The binder covered a surface of FeoA, from Rhodospirillum rubrum, made up of exposed strands, their adjoining loops and flanking helices. All structures and changes in binding described here were predicted by computation, and none was measured.

Target sequence: MPQLSPLSAPSTAADLPRILALSRLPEGHRAVVARIRAERDLAQKLADLGLRTGCEIRVIKGSDGGPLVVGLGDGRVGLGPEMAQAILVSPLRTP

Starting binder, 89 residues: MKYKIKIIVFGIDPKQKPEMVKLIKKFPDVTVTAKRKRIGGRPYYIFTLYFKNPDITEEEAEEIIFKIFKEIEKKFKNLFKGIIFNFLN

Backbone model:
């Protein structure tokens, strides 16, 4: 069986890849940032906002027609589509 | 001012800065300032938005910012690398 599901597939964590772009993480899911594929200066700015490898995030609002908004601690960070594709996450399997 | 929102934009041409300000100013709910910064010799802009209504709720603020962000992405569709915004109390 393939390990990857289409983005429009079921929204449970069991059907998600072990690693995927944040842009593909469905609304309501939690994940840990695994990698940020960005230039050093951009990655540093993300880290200054608390968005770095190892941090936990939750998708608050999906990117369909607008920014992807994630919860990060008590804050919220909105990301454009290119940035959301550059951030790789590992979904958390429990709700 | 209960909330301020920072929109951080990399890869925007300096001549696009006035266009971004003009777009944001179409939203009467906010005022905007812009600051140019550099990191590693690369320019980026911070657009700081303040809500005119001091009693605005978080939900109302998020809705307005979502609309603004959608218009920014529509007008600057191919803007590279990082429109990032953060809600600050």
């Amino acid at each position: 069986m393939p390990q990857l599901s289409p983005l429009s597939a079921p929204s449970t964590a069991a059907d998600l890849p072990r690693i995927l772009a944040l842009s593909r993480l469905p609304e309501g899911h939690r994940a840990v940032v695994a990698r940020i594929r960005a230039e050093r200066d951009l990655a540093q700015k993300l880290a200054d906002l608390g968005l770095r490898t190892g941090c936990e995030i939750r998708v608050i609002k999906g990117s369909d027609g607008g920014p992807l908004v994630v919860g990060l601690g008590d804050g919220r960070v909105g990301l454009g589509p290119e940035m959301a594709q550059a951030i790789l996450v590992s979904p958390l399997r429990t709700p | 001012m209960k909330y301020k929102i920072k929109i951080i934009v990399f890869g925007i041409d300096p001549k696009q800065k006035p266009e971004m300000v003009k777009l944001i100013k179409k939203f009467p709910d906010v005022t905007v300032t812009a600051k140019r910064k550099r990191i590693g010799g690369r320019p980026y802009y911070i657009f700081t938005l303040y809500f005119k209504n001091p009693d605005i709720t978080e939900e109302e603020a998020e809705e307005i910012i979502f609309k603004i962000f959608k218009e920014i992405e529509k007008k600057f569709k191919n803007l590279f690398k990082g429109i990032i915004f953060n809600f600050l109390n």

The starting binder had no reliable pose. Each mutant was built on the best design so far, called the reference, and compared with it.

Mutant 1, with F85S and N86R in the binder's fourth strand, was predicted to bind about as well as the start. Neither design settled on the target, so there were no contacts to compare.

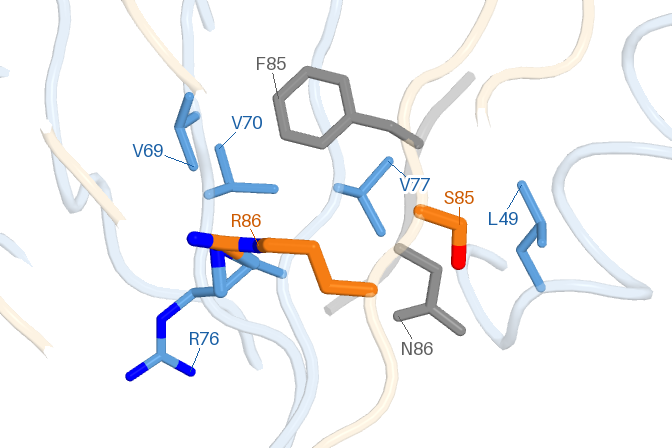
F85S and N86R near target L49, V69 and R76, with the old binder laid onto the new pose, old side chains gray, new ones orange and target residues blue. Throughout, dashed lines are the polar contacts of just the one model drawn; a bond that most other predictions lack is treated as absent in the text.

Mutant 2 combined F66Y in the second helix, F80Y in a loop and I83R in the fourth strand, and was predicted to bind worse. Its pose was also uncertain, leaving the decline unexplained.

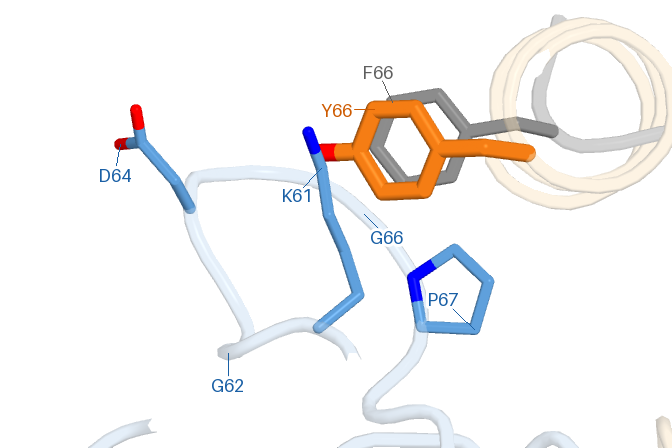
F66Y near target K61, G62 and P67.

K6E in the first strand and I84K in the fourth were together expected to help. A defined pose emerged, although E6 made no lasting target contact and K84 only grazed target L49, R76 and V77. Such light contacts did not explain the gain. This mutant became the reference.

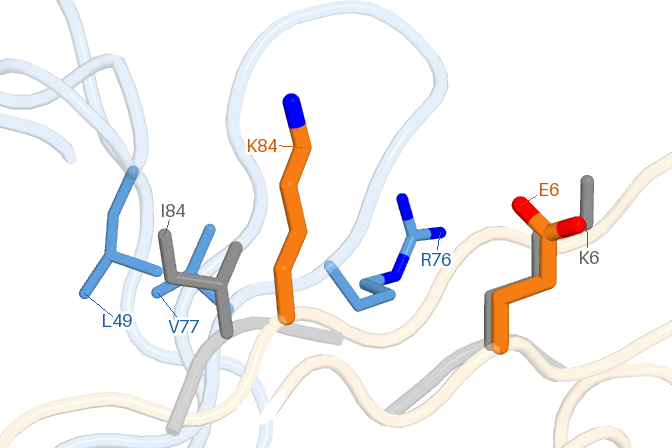
I84K and K6E, with target L49, R76 and V77 and the old binder laid onto the new pose.

The next mutant, E62D, I83F and F85S, was predicted to bind better. F83 kept the backbone hydrogen bond to target G78 and added packing against target V69, R76, V77 and G78, plausibly because a broad ring could cover this exposed sheet. The shorter D62 retained the salt bridge to target R76. S85 kept its backbone bond to that arginine, although the packing on it from F85 and F87 was lost. All three swaps were carried forward.

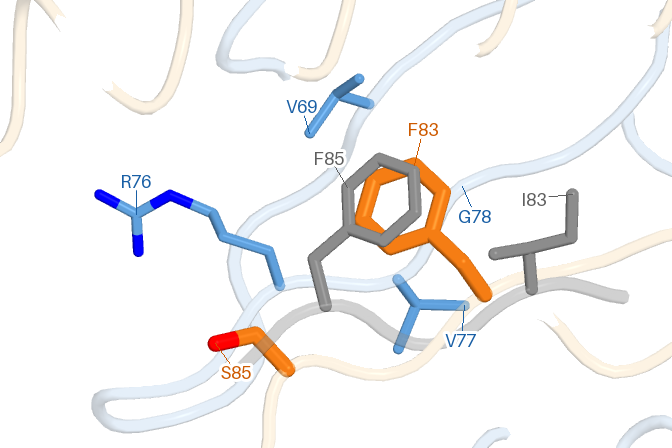
I83F and F85S beside target V69, R76, V77 and G78.

K77N, F83Y and S85G were expected to hurt. Y83 packed much like phenylalanine but lost the backbone bond to target G78, and G85 lost the one to target R76. Flexible glycine may have loosened the pairing of binder and target strands. Loop position 77 stayed clear of the target.

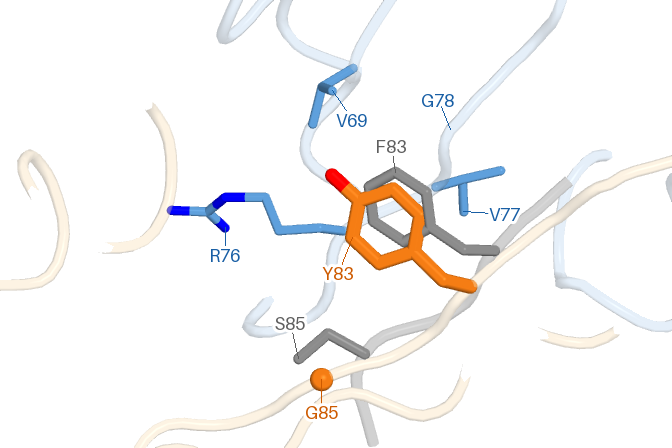
F83Y and S85G beside target V69, R76, V77 and G78.

With F69T, F83Y and L88F, the binder was predicted to bind far worse, and no reliable pose remained. Helix residue F69 had lain against target P67, G78, L79 and G80, a patch that small, polar threonine probably could not cover. However, the packing residue at 83 changed too, so the cause was not isolated.

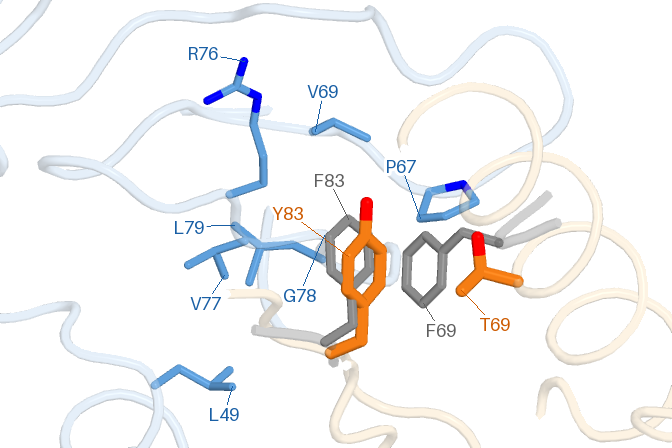
F83Y and F69T near target P67, V69, G78 and L79.

Mutant 7 carried F66Y, S85A and L88K, and was expected to make little difference. Y66 kept its packing and added a hydrogen bond to target S63, while K88 formed a salt bridge with target D74, to no net benefit. A85 preserved the backbone bond to target R76, which suggested that the serine hydroxyl was dispensable.

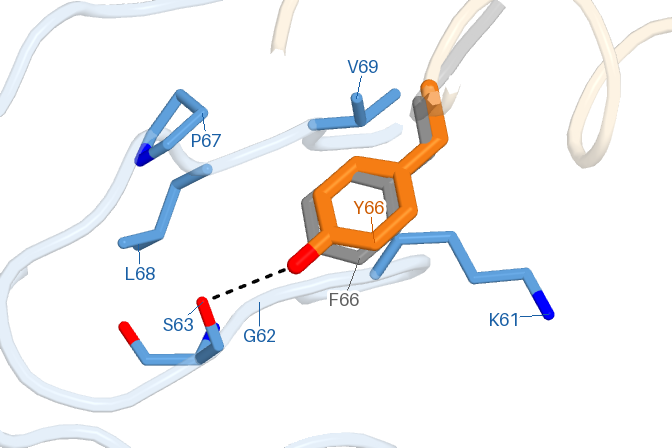
F66Y beside target K61, G62, S63 and V69.

R42D, F69Y and F80N gave a mutant predicted to bind worse. In the third strand, D42 replaced a salt bridge to target D41 with a like-charge pairing. N80 only brushed the surface where F80 had packed on target L42, K45 and M83. Either loss could have outweighed the new hydrogen bond from Y69 to the backbone of target G80.

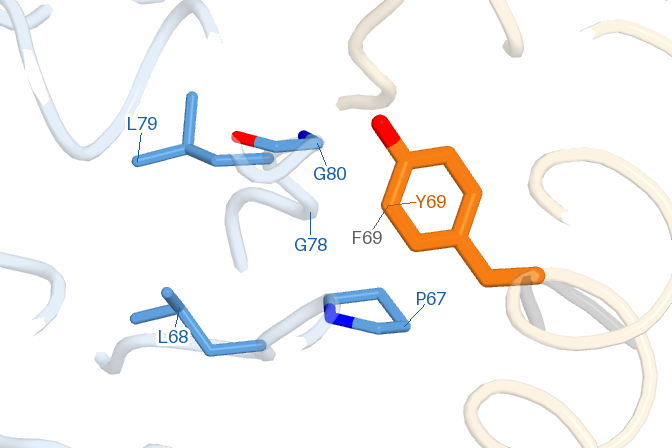
F69Y beside target P67, G78, L79 and G80.

The swaps I39Y, K81S and K84D were expected to hurt. K84 had by now packed on target L49, presumably through its long hydrocarbon stem, whereas the short D84 made no steady contact. Y39 barely reached the target, and S81 lost a faint contact. The backbone bonds from F83 and S85 also disappeared, as did the salt bridge from binder R42.

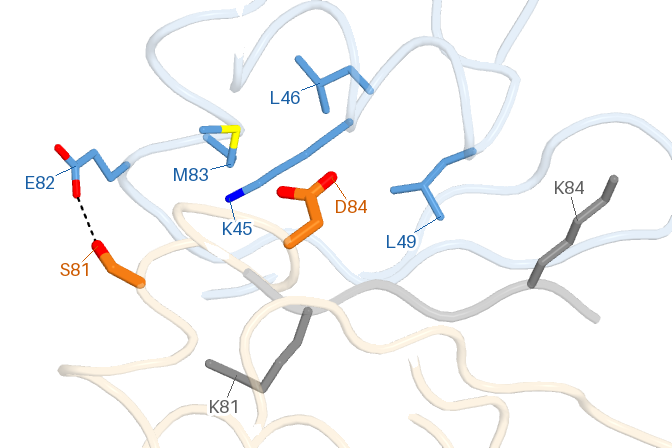
K84D and K81S near target K45, L49 and E82, with the old binder laid onto the new pose.

Mutant 10, R38K, E58R and G82A, was predicted to bind better. Helix position 58 gave up a salt bridge with target R76, but the new arginine packed against that residue despite their like charges and hydrogen-bonded to the backbone of target D74. A82 lightly touched target L79 and M83 as well as L49 and G78, while K38 stayed off the interface. Binder K81 gained a backbone bond to target G80, perhaps extending the strand pairing, and binder R42 lost its bridge to target D41. This became the reference.

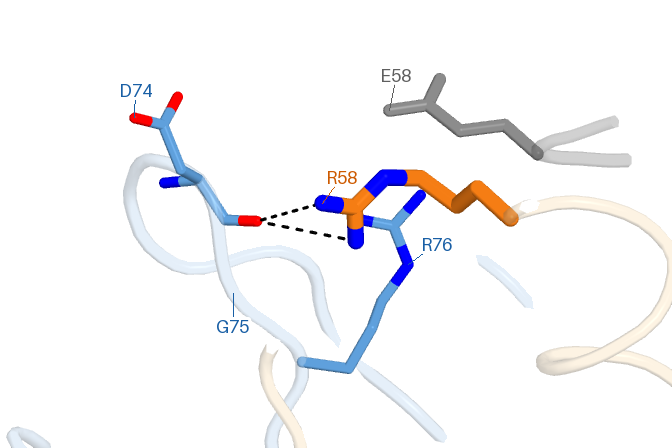
E58R beside target D74, G75 and R76.

I8V with A82E was expected to hurt. The smaller V8 lost the packing on target K45. The new glutamate packed on target L49, but it brought a charge into the largely nonpolar spot that alanine had occupied, a likely cost.

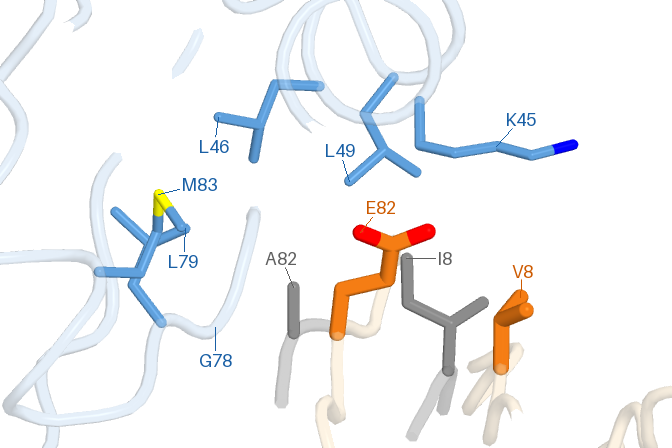
A82E and I8V near target K45, L49, L79 and M83.

R42W and Y44E, both in the third strand, left the binder predicted to bind far worse. R42 had been pairing with target E39 and packing on target L42, and tryptophan did neither. E44 formed a salt bridge with target K45 in place of the tyrosine's packing and hydrogen bond. That exposed charge pair apparently could not make up for the losses.

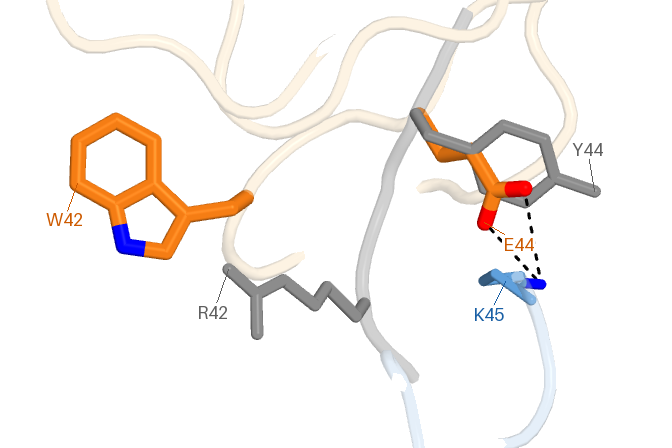
R42W and Y44E with target K45, the old binder laid onto the new pose.

Mutant 13 joined I8V, E73N and F87P, and was predicted to bind far better. Neutral N73 kept the helix's packing on target P67 and P81 while removing a negative charge near target E82, which now formed a salt bridge with binder K81. P87 packed on target D74, where phenylalanine had made no steady contact, and V8 only skimmed target K45 and L49. Relief of repulsion was a plausible reason, though no swap was tested alone. All three entered the reference.

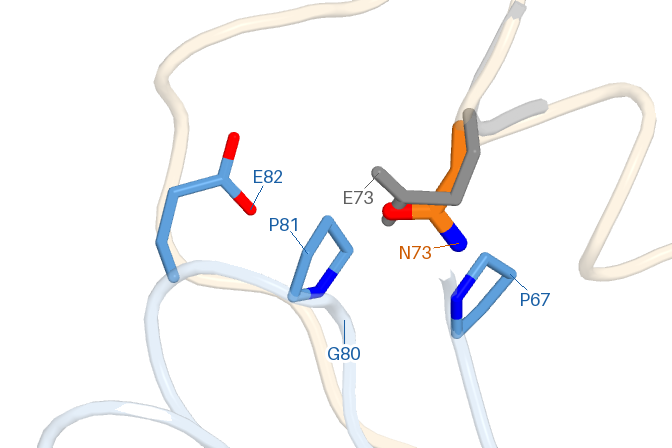
E73N beside target P67, P81 and E82.

K35S, I39V and F80K were expected to leave binding roughly unchanged. Position 35 made no target contact, and V39 still packed on target Q44, trading target K45 for D41. K80 stayed against target L42 and M83, so a long aliphatic chain seemed able to stand in for the ring.

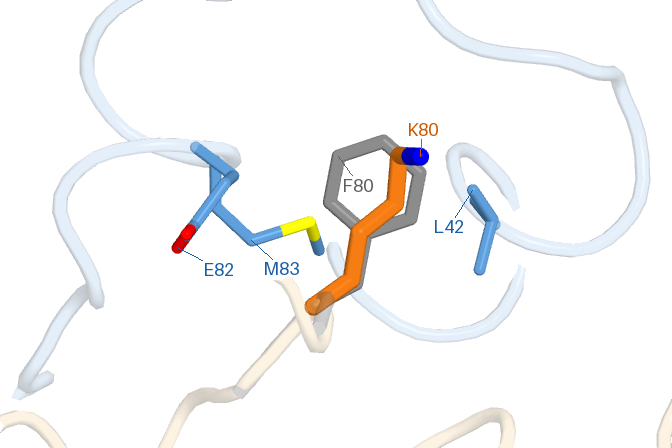
F80K beside target L42, E82 and M83.

A mutant with I39L, F80Y and N86T was predicted to bind about equally well. L39 packed on target D41 and K45, Y80 reproduced the phenylalanine's contacts, and T86 gave up only a faint touch of target G75 and R76.

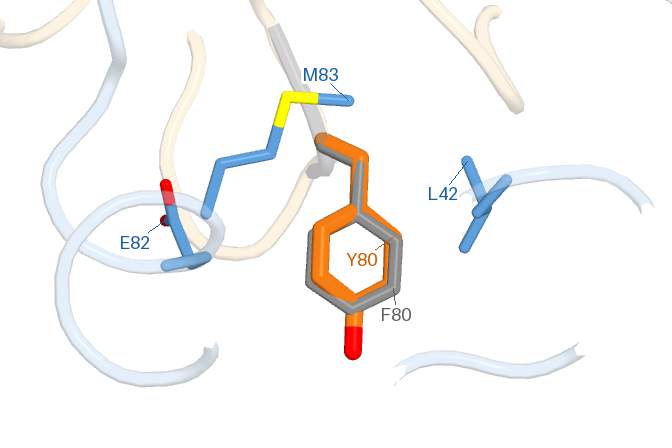
F80Y beside target L42, E82 and M83.

F69Y, F83K and K84R were expected to hurt greatly. The pose shifted, and neither K83 nor R84 held on to the target. Gone were the packing on target V69, V77, G78 and L49 from these positions, and the backbone bond to target G78. Y69 kept its packing and added hydrogen bonds to the backbone of target L79 and G80, so the strand swaps were the likelier cause.

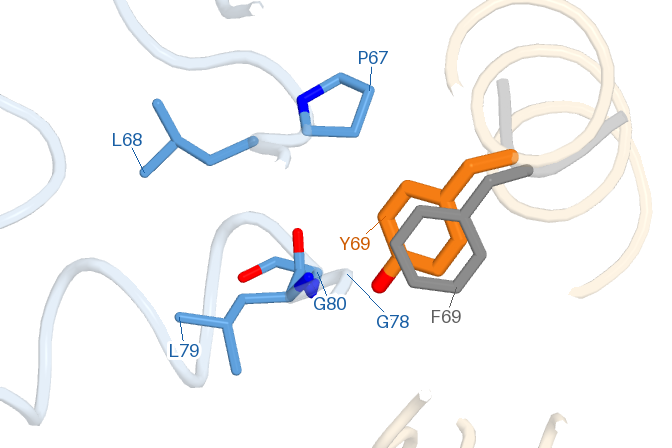
F69Y beside target P67, G78, L79 and G80.

Mutant 17, with R58K, F66L and L79Y, was predicted to bind much like the reference. K58 lost the hydrogen bond to target D74 and the packing on target R76. L66 stayed on target K61 but left V69, and Y79 lost a hydrogen bond from its backbone to target E82. The contacts did not explain why these losses cost so little.

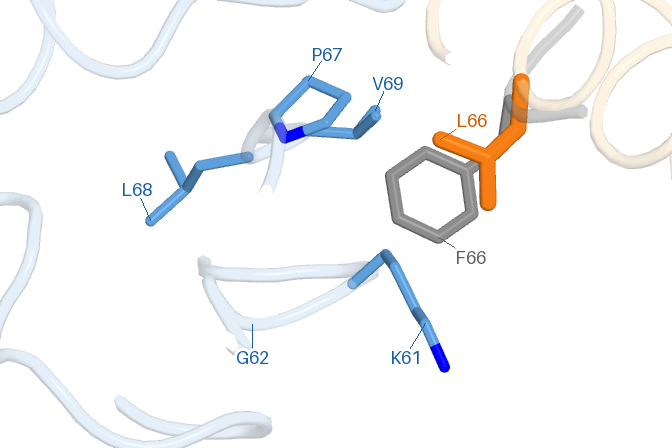
F66L near target K61, G62 and V69.

The best design was mutant 13, which had a confidently modelled interface and was predicted to bind far better than the start. It carried K6E, I8V, R38K, E58R, E62D, E73N, G82A, I83F, I84K, F85S and F87P.

Final binder: MKYKIEIVVFGIDPKQKPEMVKLIKKFPDVTVTAKRKKIGGRPYYIFTLYFKNPDITREEADEIIFKIFKEINKKFKNLFKAFKSNPLN

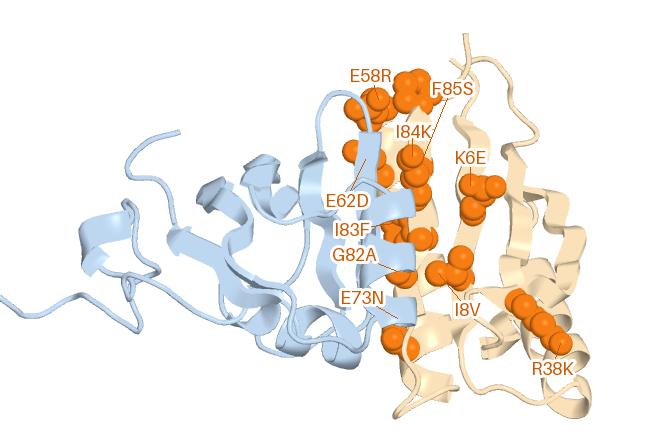
The final complex, with the target pale blue, the binder pale orange and side chains that differ from the start as orange spheres.

Overall, the predictions favored a binder strand paired with the target's edge, through backbone bonds from binder 81, 83 and 85 to target G80, G78 and R76. They favored phenylalanine at 83 over target V69 and V77, lysine at 84 against target L49, a small uncharged residue at 82, and serine or alanine at 85. On the helix, the preferred residues were F69 over target P67 and G78 to G80, an acid at 62 for target R76, and a neutral residue at 73 near target E82. Binder R42 and Y44 suited target E39 and K45, and a large side chain at 80 covered target L42 and M83. Positions 39, 58 and 66 tolerated similar residues.

Mutants predicted to bind worse had disrupted the strand pairing, removed the rings at binder 44 or 69, put a short polar residue at 80, or placed acids at 42, 82 or 84. Because swaps always came in groups, these preferences remained inferences, but added hydrogen bonds and salt bridges alone did not reliably improve predicted binding.